# Side-chain replacements in a minibinder against a putative long tail fiber protein

The target is a putative long tail fiber protein from Alphaproteobacteria, and the sequence used here may be a single domain of it. The binding site consists of several β-strands and their adjoining loops. It offers a strand edge for backbone pairing, next to a patch of hydrophobic side chains.

Target sequence: MATASNLAPFYRGDTKSFNLTFRDANGDPIDLSGHELWFTMKREIGDADDAAVLQKRIVFLPNAESAAGNGVLILDSSETSAIDPGTYYFDMQKVIPENPPLVTTLMSGRVSVLPDVTQRVS

Starting 67-residue minibinder: MIIEFNHYDKNGKPIGIFLFDDEEDYTQKEAEEFAENHKEFTGENAKAEIKDGVLIIDTKPKGEDDD

The predicted pose of the binder on its target:
Amino acid sequence: MATASNLAPFYRGDTKSFNLTFRDANGDPIDLSGHELWFTMKREIGDADDAAVLQKRIVFLPNAESAAGNGVLILDSSETSAIDPGTYYFDMQKVIPENPPLVTTLMSGRVSVLPDVTQRVS
Amino acid sequence: MIIEFNHYDKNGKPIGIFLFDDEEDYTQKEAEEFAENHKEFTGENAKAEIKDGVLIIDTKPKGEDDD
């Protein structure tokens, strides 16, 4: 079976960061203030969110980076250490907290977590 | 390398642009695989192009006369 991945694999225990930029259809920056980013990884697409191996939520703060449409998703070493090596389904969603919320799937696919050789704790 | 997703609604109207940098470089072949993976998991159309060091994934829905 072909191994499909839409993100570079990362080692468990590594800090993984993604620089994000959001622009409107004209290419102008979108002010992200108060918008949310959700990153979810699951063993099976059909799993409930409470069974995800990782789900991270970011609320973009009202600052200059958000006004410029820029953000960062960071997966801490402690978070990546909690994920067993393997290939997982993931997606990234942007949520505008209106009523009802506006949800956009930014990307989805598979990502692999590679085994770490060094397992030091300090 | 920066990866740029161009998003459209079901009628082909542009919604916006999402960019992220995953710190890996992609060849054109890898870019095409990236687009095929996106199609497989989302069901959206996807075309890949590397332009000026940016991997562009264009998700414009195919029309009746697209090639």

Structures and binding effects alike are evaluated by computation, and none is measured.

In the starting complex, strand 2 of the binder runs along the target's strand edge, where binder I17, L19 and D21 form backbone hydrogen bonds with target R23, T21 and N19, respectively. Between them, binder F18 and F20 point into the hydrophobic patch around target L20 and M107. From strand 1, binder F5 and H7 reach target M107 and L106. The binder's helix 1 places F34 against target N6, and F41 against target Y89, G109 and R110.

Each variant carries one replacement in the binder and is compared with the template, meaning the best design up to that point. The starting design is the first template.

## The pairing strand and the neighboring helix

One would expect the D22I variant to bind the target about as tightly as the template does. Binder D22, on strand 2, only grazes target L7, A8, K16 and F18, while isoleucine settles against target F18. Trading a charge for this hydrophobic contact brings no evident advantage, and the aspartate stays.

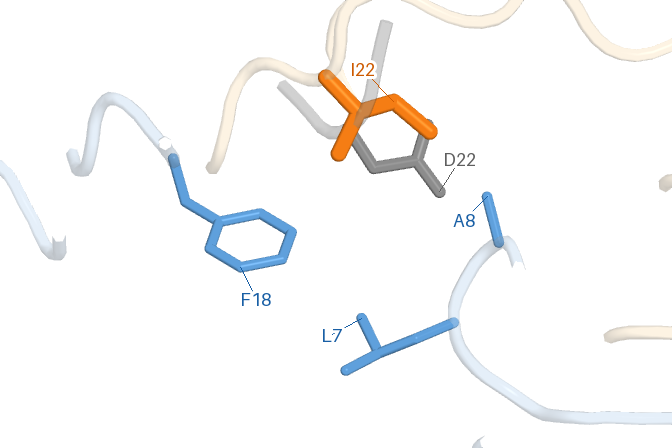
D22I beside target L7, A8 and F18, with the old side chain in gray, the new one in orange and the target's residues in blue. Dashes in these pictures mark polar contacts in a single prediction; some don't hold up in repeat predictions, and the text doesn't count them.

Within the binder's helix, the H38N replacement leaves predicted affinity essentially unaltered. The histidine makes marginal contact with target N6 and S108. Asparagine forms a hydrogen bond to the backbone of target S108, and binder F41 also comes to rest on that serine. The new bond may do little more than repay the cost of taking the amide out of water. The template is unchanged.

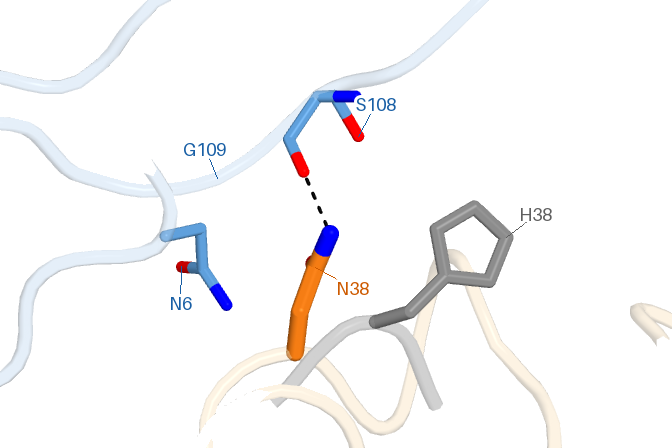
H38N with target N6, S108 and G109.

The binder with F18E is predicted to underperform the template. Binder F18 projects from strand 2 into a cluster formed by target L20, F22, L106 and M107. With glutamate there, the binder cannot be placed reliably, so its new contacts are unknown. A reasonable inference is that a carboxylate is a poor substitute for an aromatic ring among these nonpolar side chains. Phenylalanine is retained.

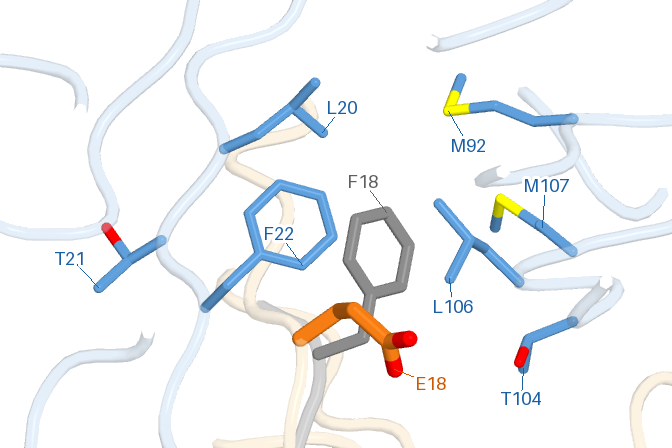
F18E among target residues including L20, F22, M92, L106 and M107.

For modelled binding to the target, L19I has no appreciable effect. Both residues keep the backbone hydrogen bond from strand 2 to target T21, and both lie against that threonine, although only leucine also reaches target R23. Strand pairing seems to matter more here than the branching of the side chain. The template keeps leucine.

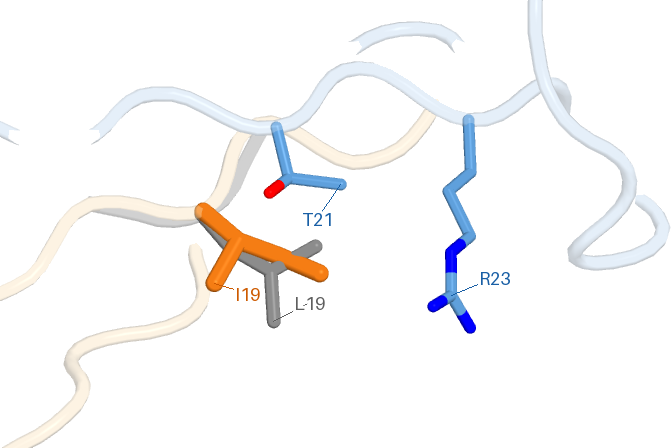
L19I next to target T21 and R23.

Versus the template, D21I is predicted to bind about equally well. This strand 2 position pairs with target N19 through the backbone, before and after the replacement. A main-chain bond needs no particular side chain, which probably explains why such different residues perform alike. The replacement is not adopted.

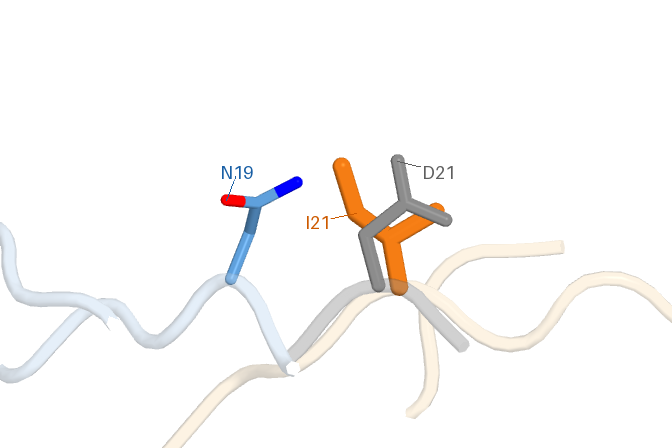
D21I opposite target N19.

## The loops at the rim

The computed outcome of Y26M is no real change in binding. Binder Y26 lies in the loop between strand 2 and the helix, where it brushes target A8. Methionine brushes target N6 instead. Neither side chain engages the target closely, so there is apparently little to gain or lose, and tyrosine remains.

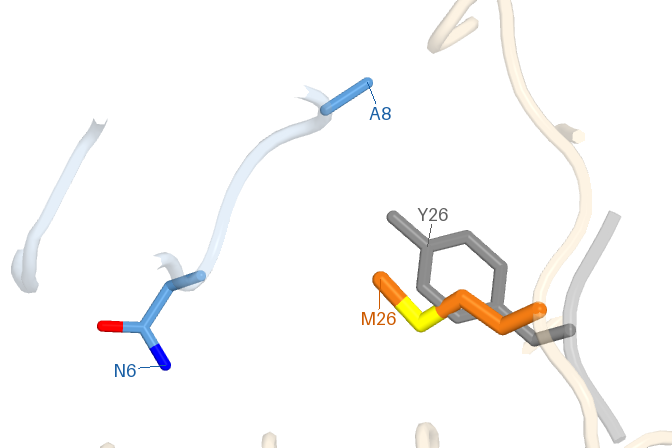
Y26M near target N6 and A8.

Compared with the template, the P14V variant would be expected to bind the target more weakly. Binder P14 sits in the loop leading into strand 2 and scarcely reaches target A25. Valine makes fuller contact with that alanine, so the contacts do not explain the loss. The replacement is set aside.

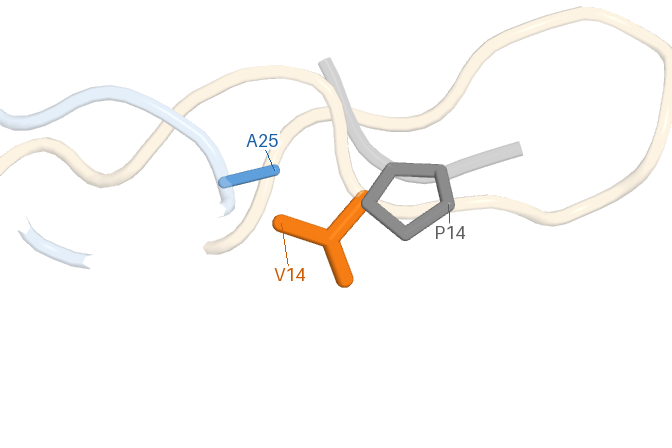
P14V beside target A25.

In the loop before the binder's helix, the Y26E replacement does not noticeably alter predicted affinity. The tyrosine's faint contact with target A8 gives way to a glutamate with no stable partner on the target. Together with Y26M, this suggests that the position contributes little in the starting design, which remains the template.

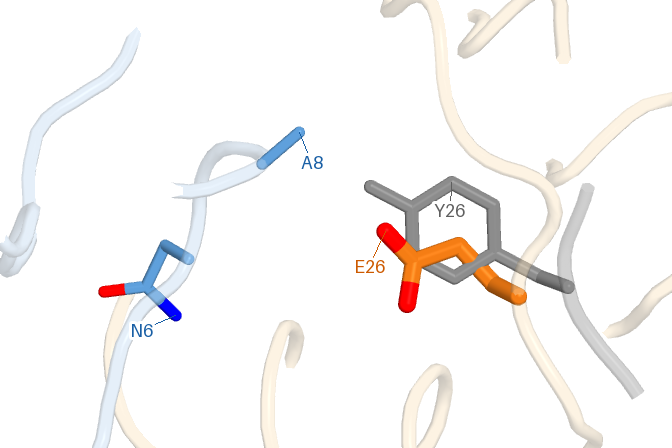
Y26E near target N6 and A8.

The binder with P14L is predicted to outbind the template. Leucine rests against target A25, which proline only skims. Contacts also appear along strand 2: binder I17 meets target R23, while binder D22 meets target A8 and forms a salt bridge with target K16. Valine also reaches target A25 yet fares worse, so that contact alone cannot be the explanation. Leucine, longer and unbranched at the β-carbon, may let the loop and strand seat better. P14L is carried into the template.

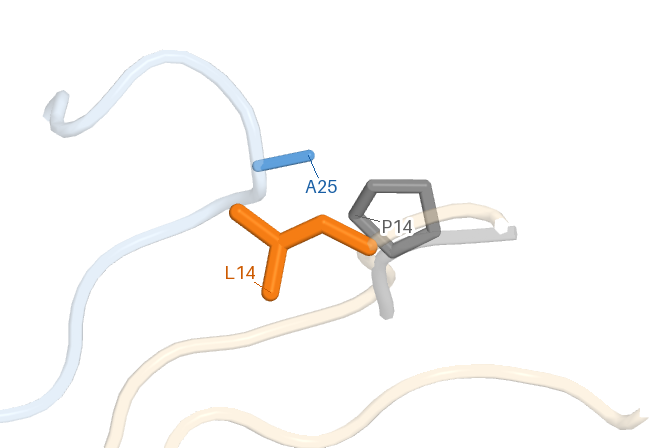
P14L beside target A25.

For predicted binding, L14W is strongly unfavorable. The template's leucine lies against target A25, whereas the tryptophan variant yields no dependable arrangement of the complex. Its contacts therefore cannot be read, although the indole may simply be too bulky for this loop position. Leucine stays.

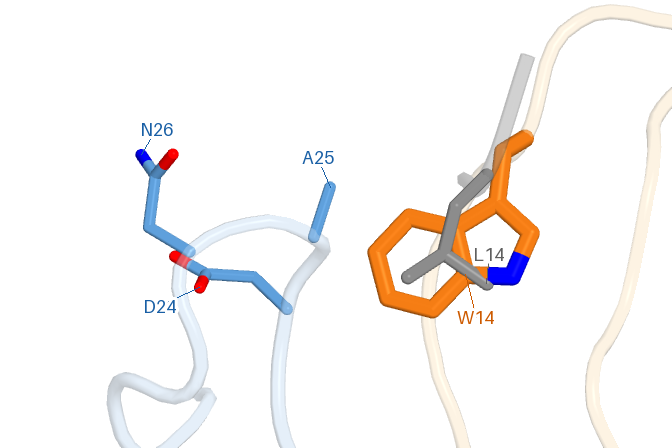
L14W with target D24, A25 and N26.

## The middle of strand 2 and the following loop

Versus the template, F20D binds worse in the prediction. Binder F20 sits against target L7, F18 and M107, while aspartate makes only glancing contact with target N19. The whole binder shifts. The backbone bond to target R23 passes from binder I17 to G16, binder I15 meets target I30, and binder F18 loses target L20. A short, charged side chain probably cannot hold the strand over the hydrophobic patch. The variant is not kept.

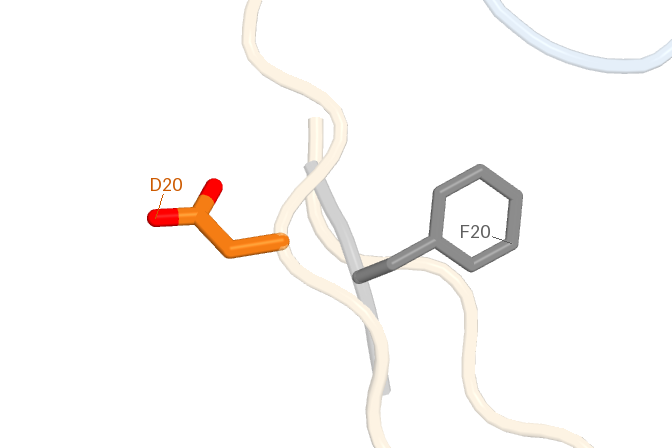
F20D with the old binder laid onto the new pose, and no target residue close enough to be drawn.

The expected outcome of E23T is a loss of binding to the target. Binder E23, in the loop just after strand 2, forms a salt bridge with target K16. Threonine still makes a hydrogen bond to the lysine but carries no charge, which suggests that the ion pair is useful even at the edge of the site. Glutamate is retained.

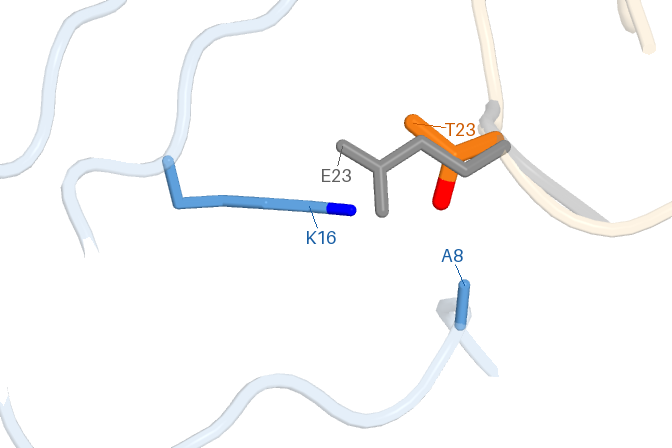
E23T near target A8 and K16.

One would expect the F20M variant to bind the target more tightly than the template. Methionine preserves the ring's contacts with target L7, F18 and M107 and extends them to target L20 and M92. Elsewhere, binder I3 reaches target M107 and binder F34 reaches target L7 and F90, although binder D22 loses its salt bridge with target K16. The flexible, nonpolar chain plausibly follows the contour of the patch better than a rigid ring, allowing its neighbors to close in. F20M joins P14L in the template.

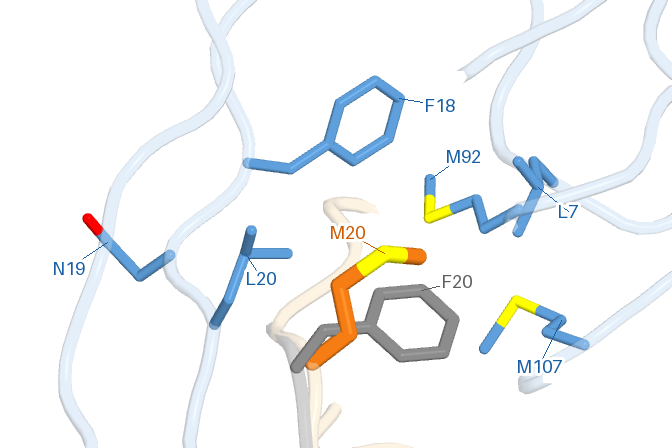
F20M among target L7, F18, N19, L20, M92 and M107.

## The helix face and the strand alongside it

Within the binder's helix, the F34W replacement decreases predicted affinity. In the template, binder F34 lies against target N6, L7, F90 and M107. Tryptophan keeps target N6 and M107 and adds a hydrogen bond to the backbone of the former, but gives up target L7 and F90. Binder I3 and H38 also part from target M107. The larger ring seems to disturb more nonpolar packing than its bond can make up for, and phenylalanine stays.

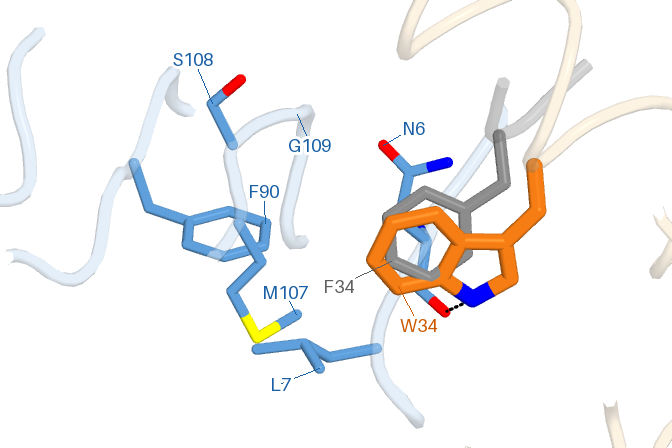
F34W with target residues including N6, L7, F90 and M107.

The binder with M20Y is computed to underperform the template. From strand 2, tyrosine still touches target L7, F18, L20 and M107, but not M92. Binder F18 also loses target M92, binder I3 loses target M107, and binder D21 loses a hydrogen bond to the backbone of target N19. Both aromatic residues thus rank below methionine, consistent with a site that prefers a pliable nonpolar chain. Methionine is retained.

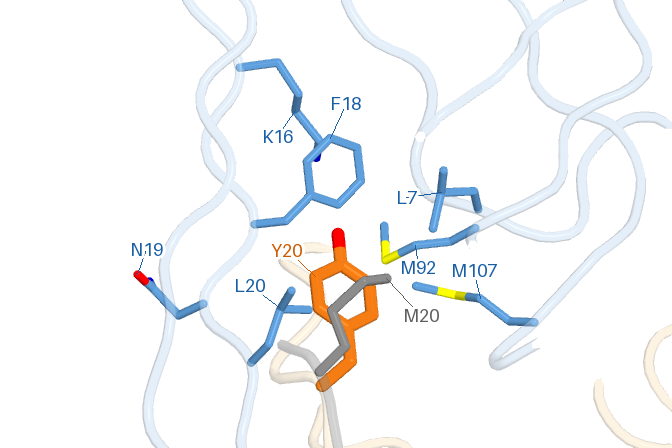
M20Y among target residues including L7, F18, L20, M92 and M107.

For modelled binding to the target, D22W is highly unfavorable. In the current template, binder D22 lies against target L7 and A8 and forms a hydrogen bond to the backbone of that alanine. Tryptophan spreads over target N6, L7 and A8 but lacks this bond. Deeper in the interface, binder M20 loses target M92, binder F34 loses target L7, and binder I3 loses target M107. Since isoleucine is tolerated here, albeit in the starting design, bulk is a likelier cause than loss of charge. Aspartate stays.

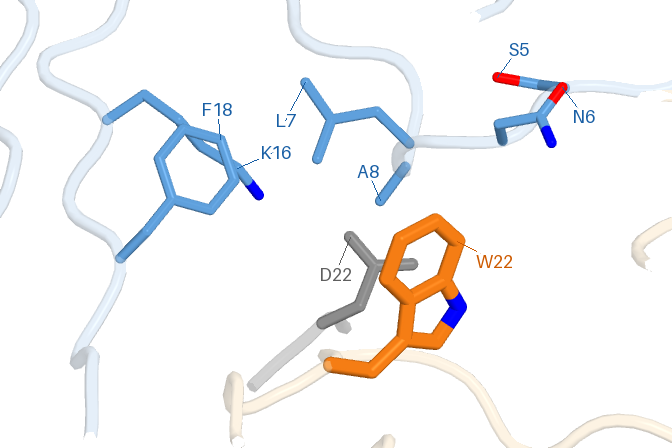
D22W with target residues including N6, L7, A8 and K16.

Versus the template, F34N is predicted to bind far worse. The ring's contacts with target N6, L7, F90 and M107 all disappear, and asparagine forms a hydrogen bond to target S5 instead. Binder F5 gains contact with target T3 and S5, while binder I17 and F18 lose their packing against target R23 and M92, respectively. Taken with F34W, this suggests that the helix is best anchored by a nonpolar group sized to fit against target L7 and F90. The template is unchanged.

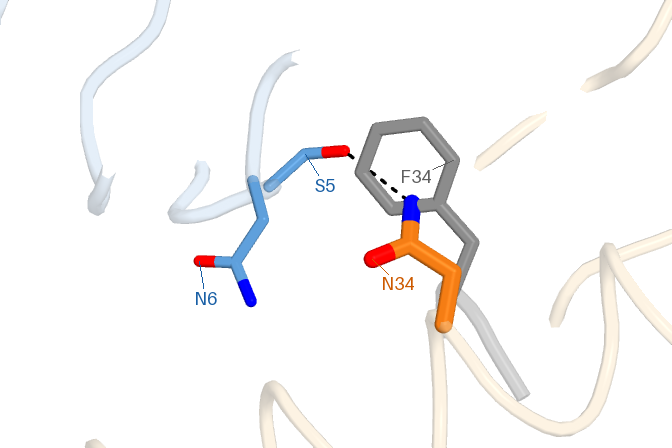
F34N near target S5 and N6, with the old binder laid onto the new pose.

The predicted outcome of F41N is a gain in binding to the target. In this template, binder F41 extends from the helix to target I45, D91 and S108. Asparagine lies against target I45 and Y89, and forms hydrogen bonds to target S108 and the backbone of target G109. In exchange, binder H38 loses a hydrogen bond to target S108, and binder I3 and F34 lose target M107. This partly polar surface appears better served by a small amide than by a ring that cannot make such bonds. F41N is carried into the template.

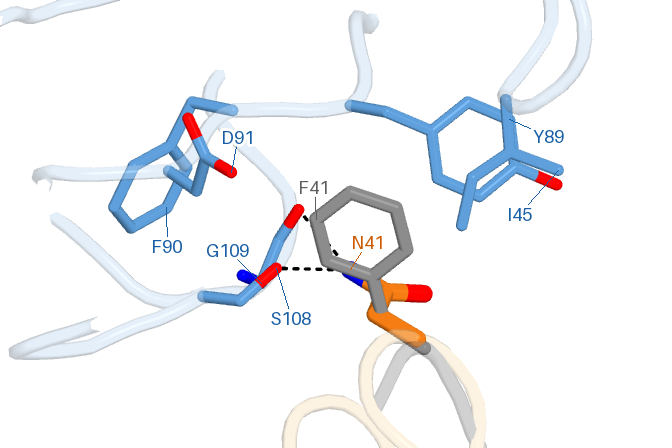
F41N among target residues including I45, Y89, D91, S108 and G109.

Compared with the template, the I17A variant would be expected to bind about as tightly. Alanine keeps the backbone hydrogen bond from strand 2 to target R23 but loses isoleucine's packing against it. Meanwhile, binder I15 gains a backbone bond with target A25, and binder H38 settles against target S108. Either these gains offset the loss or the side chain contributes little. Isoleucine is retained.

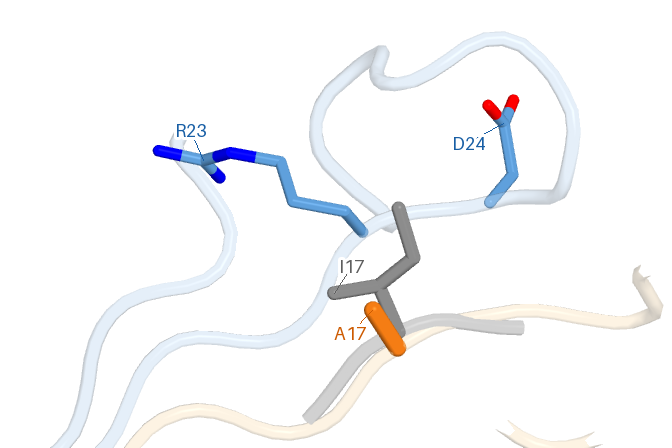
I17A beside target R23 and D24.

## The interface as a whole

The best design overall is P14L+F20M+F41N. It is predicted to bind far better than the starting design, and its interface is modelled with confidence.

Final sequence: MIIEFNHYDKNGKLIGIFLMDDEEDYTQKEAEEFAENHKENTGENAKAEIKDGVLIIDTKPKGEDDD

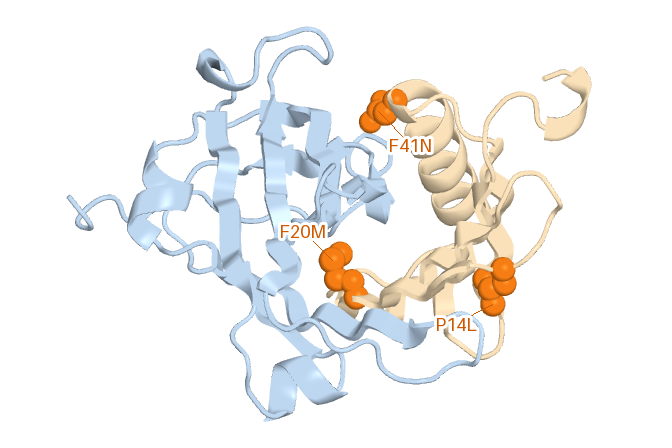
The whole final complex, with the target in pale blue, the binder in pale orange and the side chains that differ from the start as orange spheres.

The predictions favor a binder that pairs a strand with target N19, T21 and R23 and covers the adjacent hydrophobic patch. Binder positions 17, 19 and 21 supply the backbone bonds, and each tolerates the replacement tried there. The side chains between them are more demanding. Phenylalanine is favored at binder position 18, against target L20, F22, M92, L106 and M107. At binder position 20, flexible methionine is favored over phenylalanine or tyrosine. Binder F5 and H7 also border this patch, but their contribution is untested.

On the binder's helix, the predictions favor phenylalanine at position 34, facing target N6, L7 and F90, and a small hydrogen-bonding amide at position 41, facing target S108 and G109. At the rim, they favor leucine at binder position 14 beside target A25, and an acidic residue at binder position 23 within reach of target K16.

The predictions disfavor negative charge at binder positions 18 and 20, tryptophan at 14, 22 and 34, valine at 14, threonine at 23 and asparagine at 34. Overall, they favor closely fitting nonpolar side chains over the target's hydrophobic patch, with polar groups placed where its rim offers them a partner.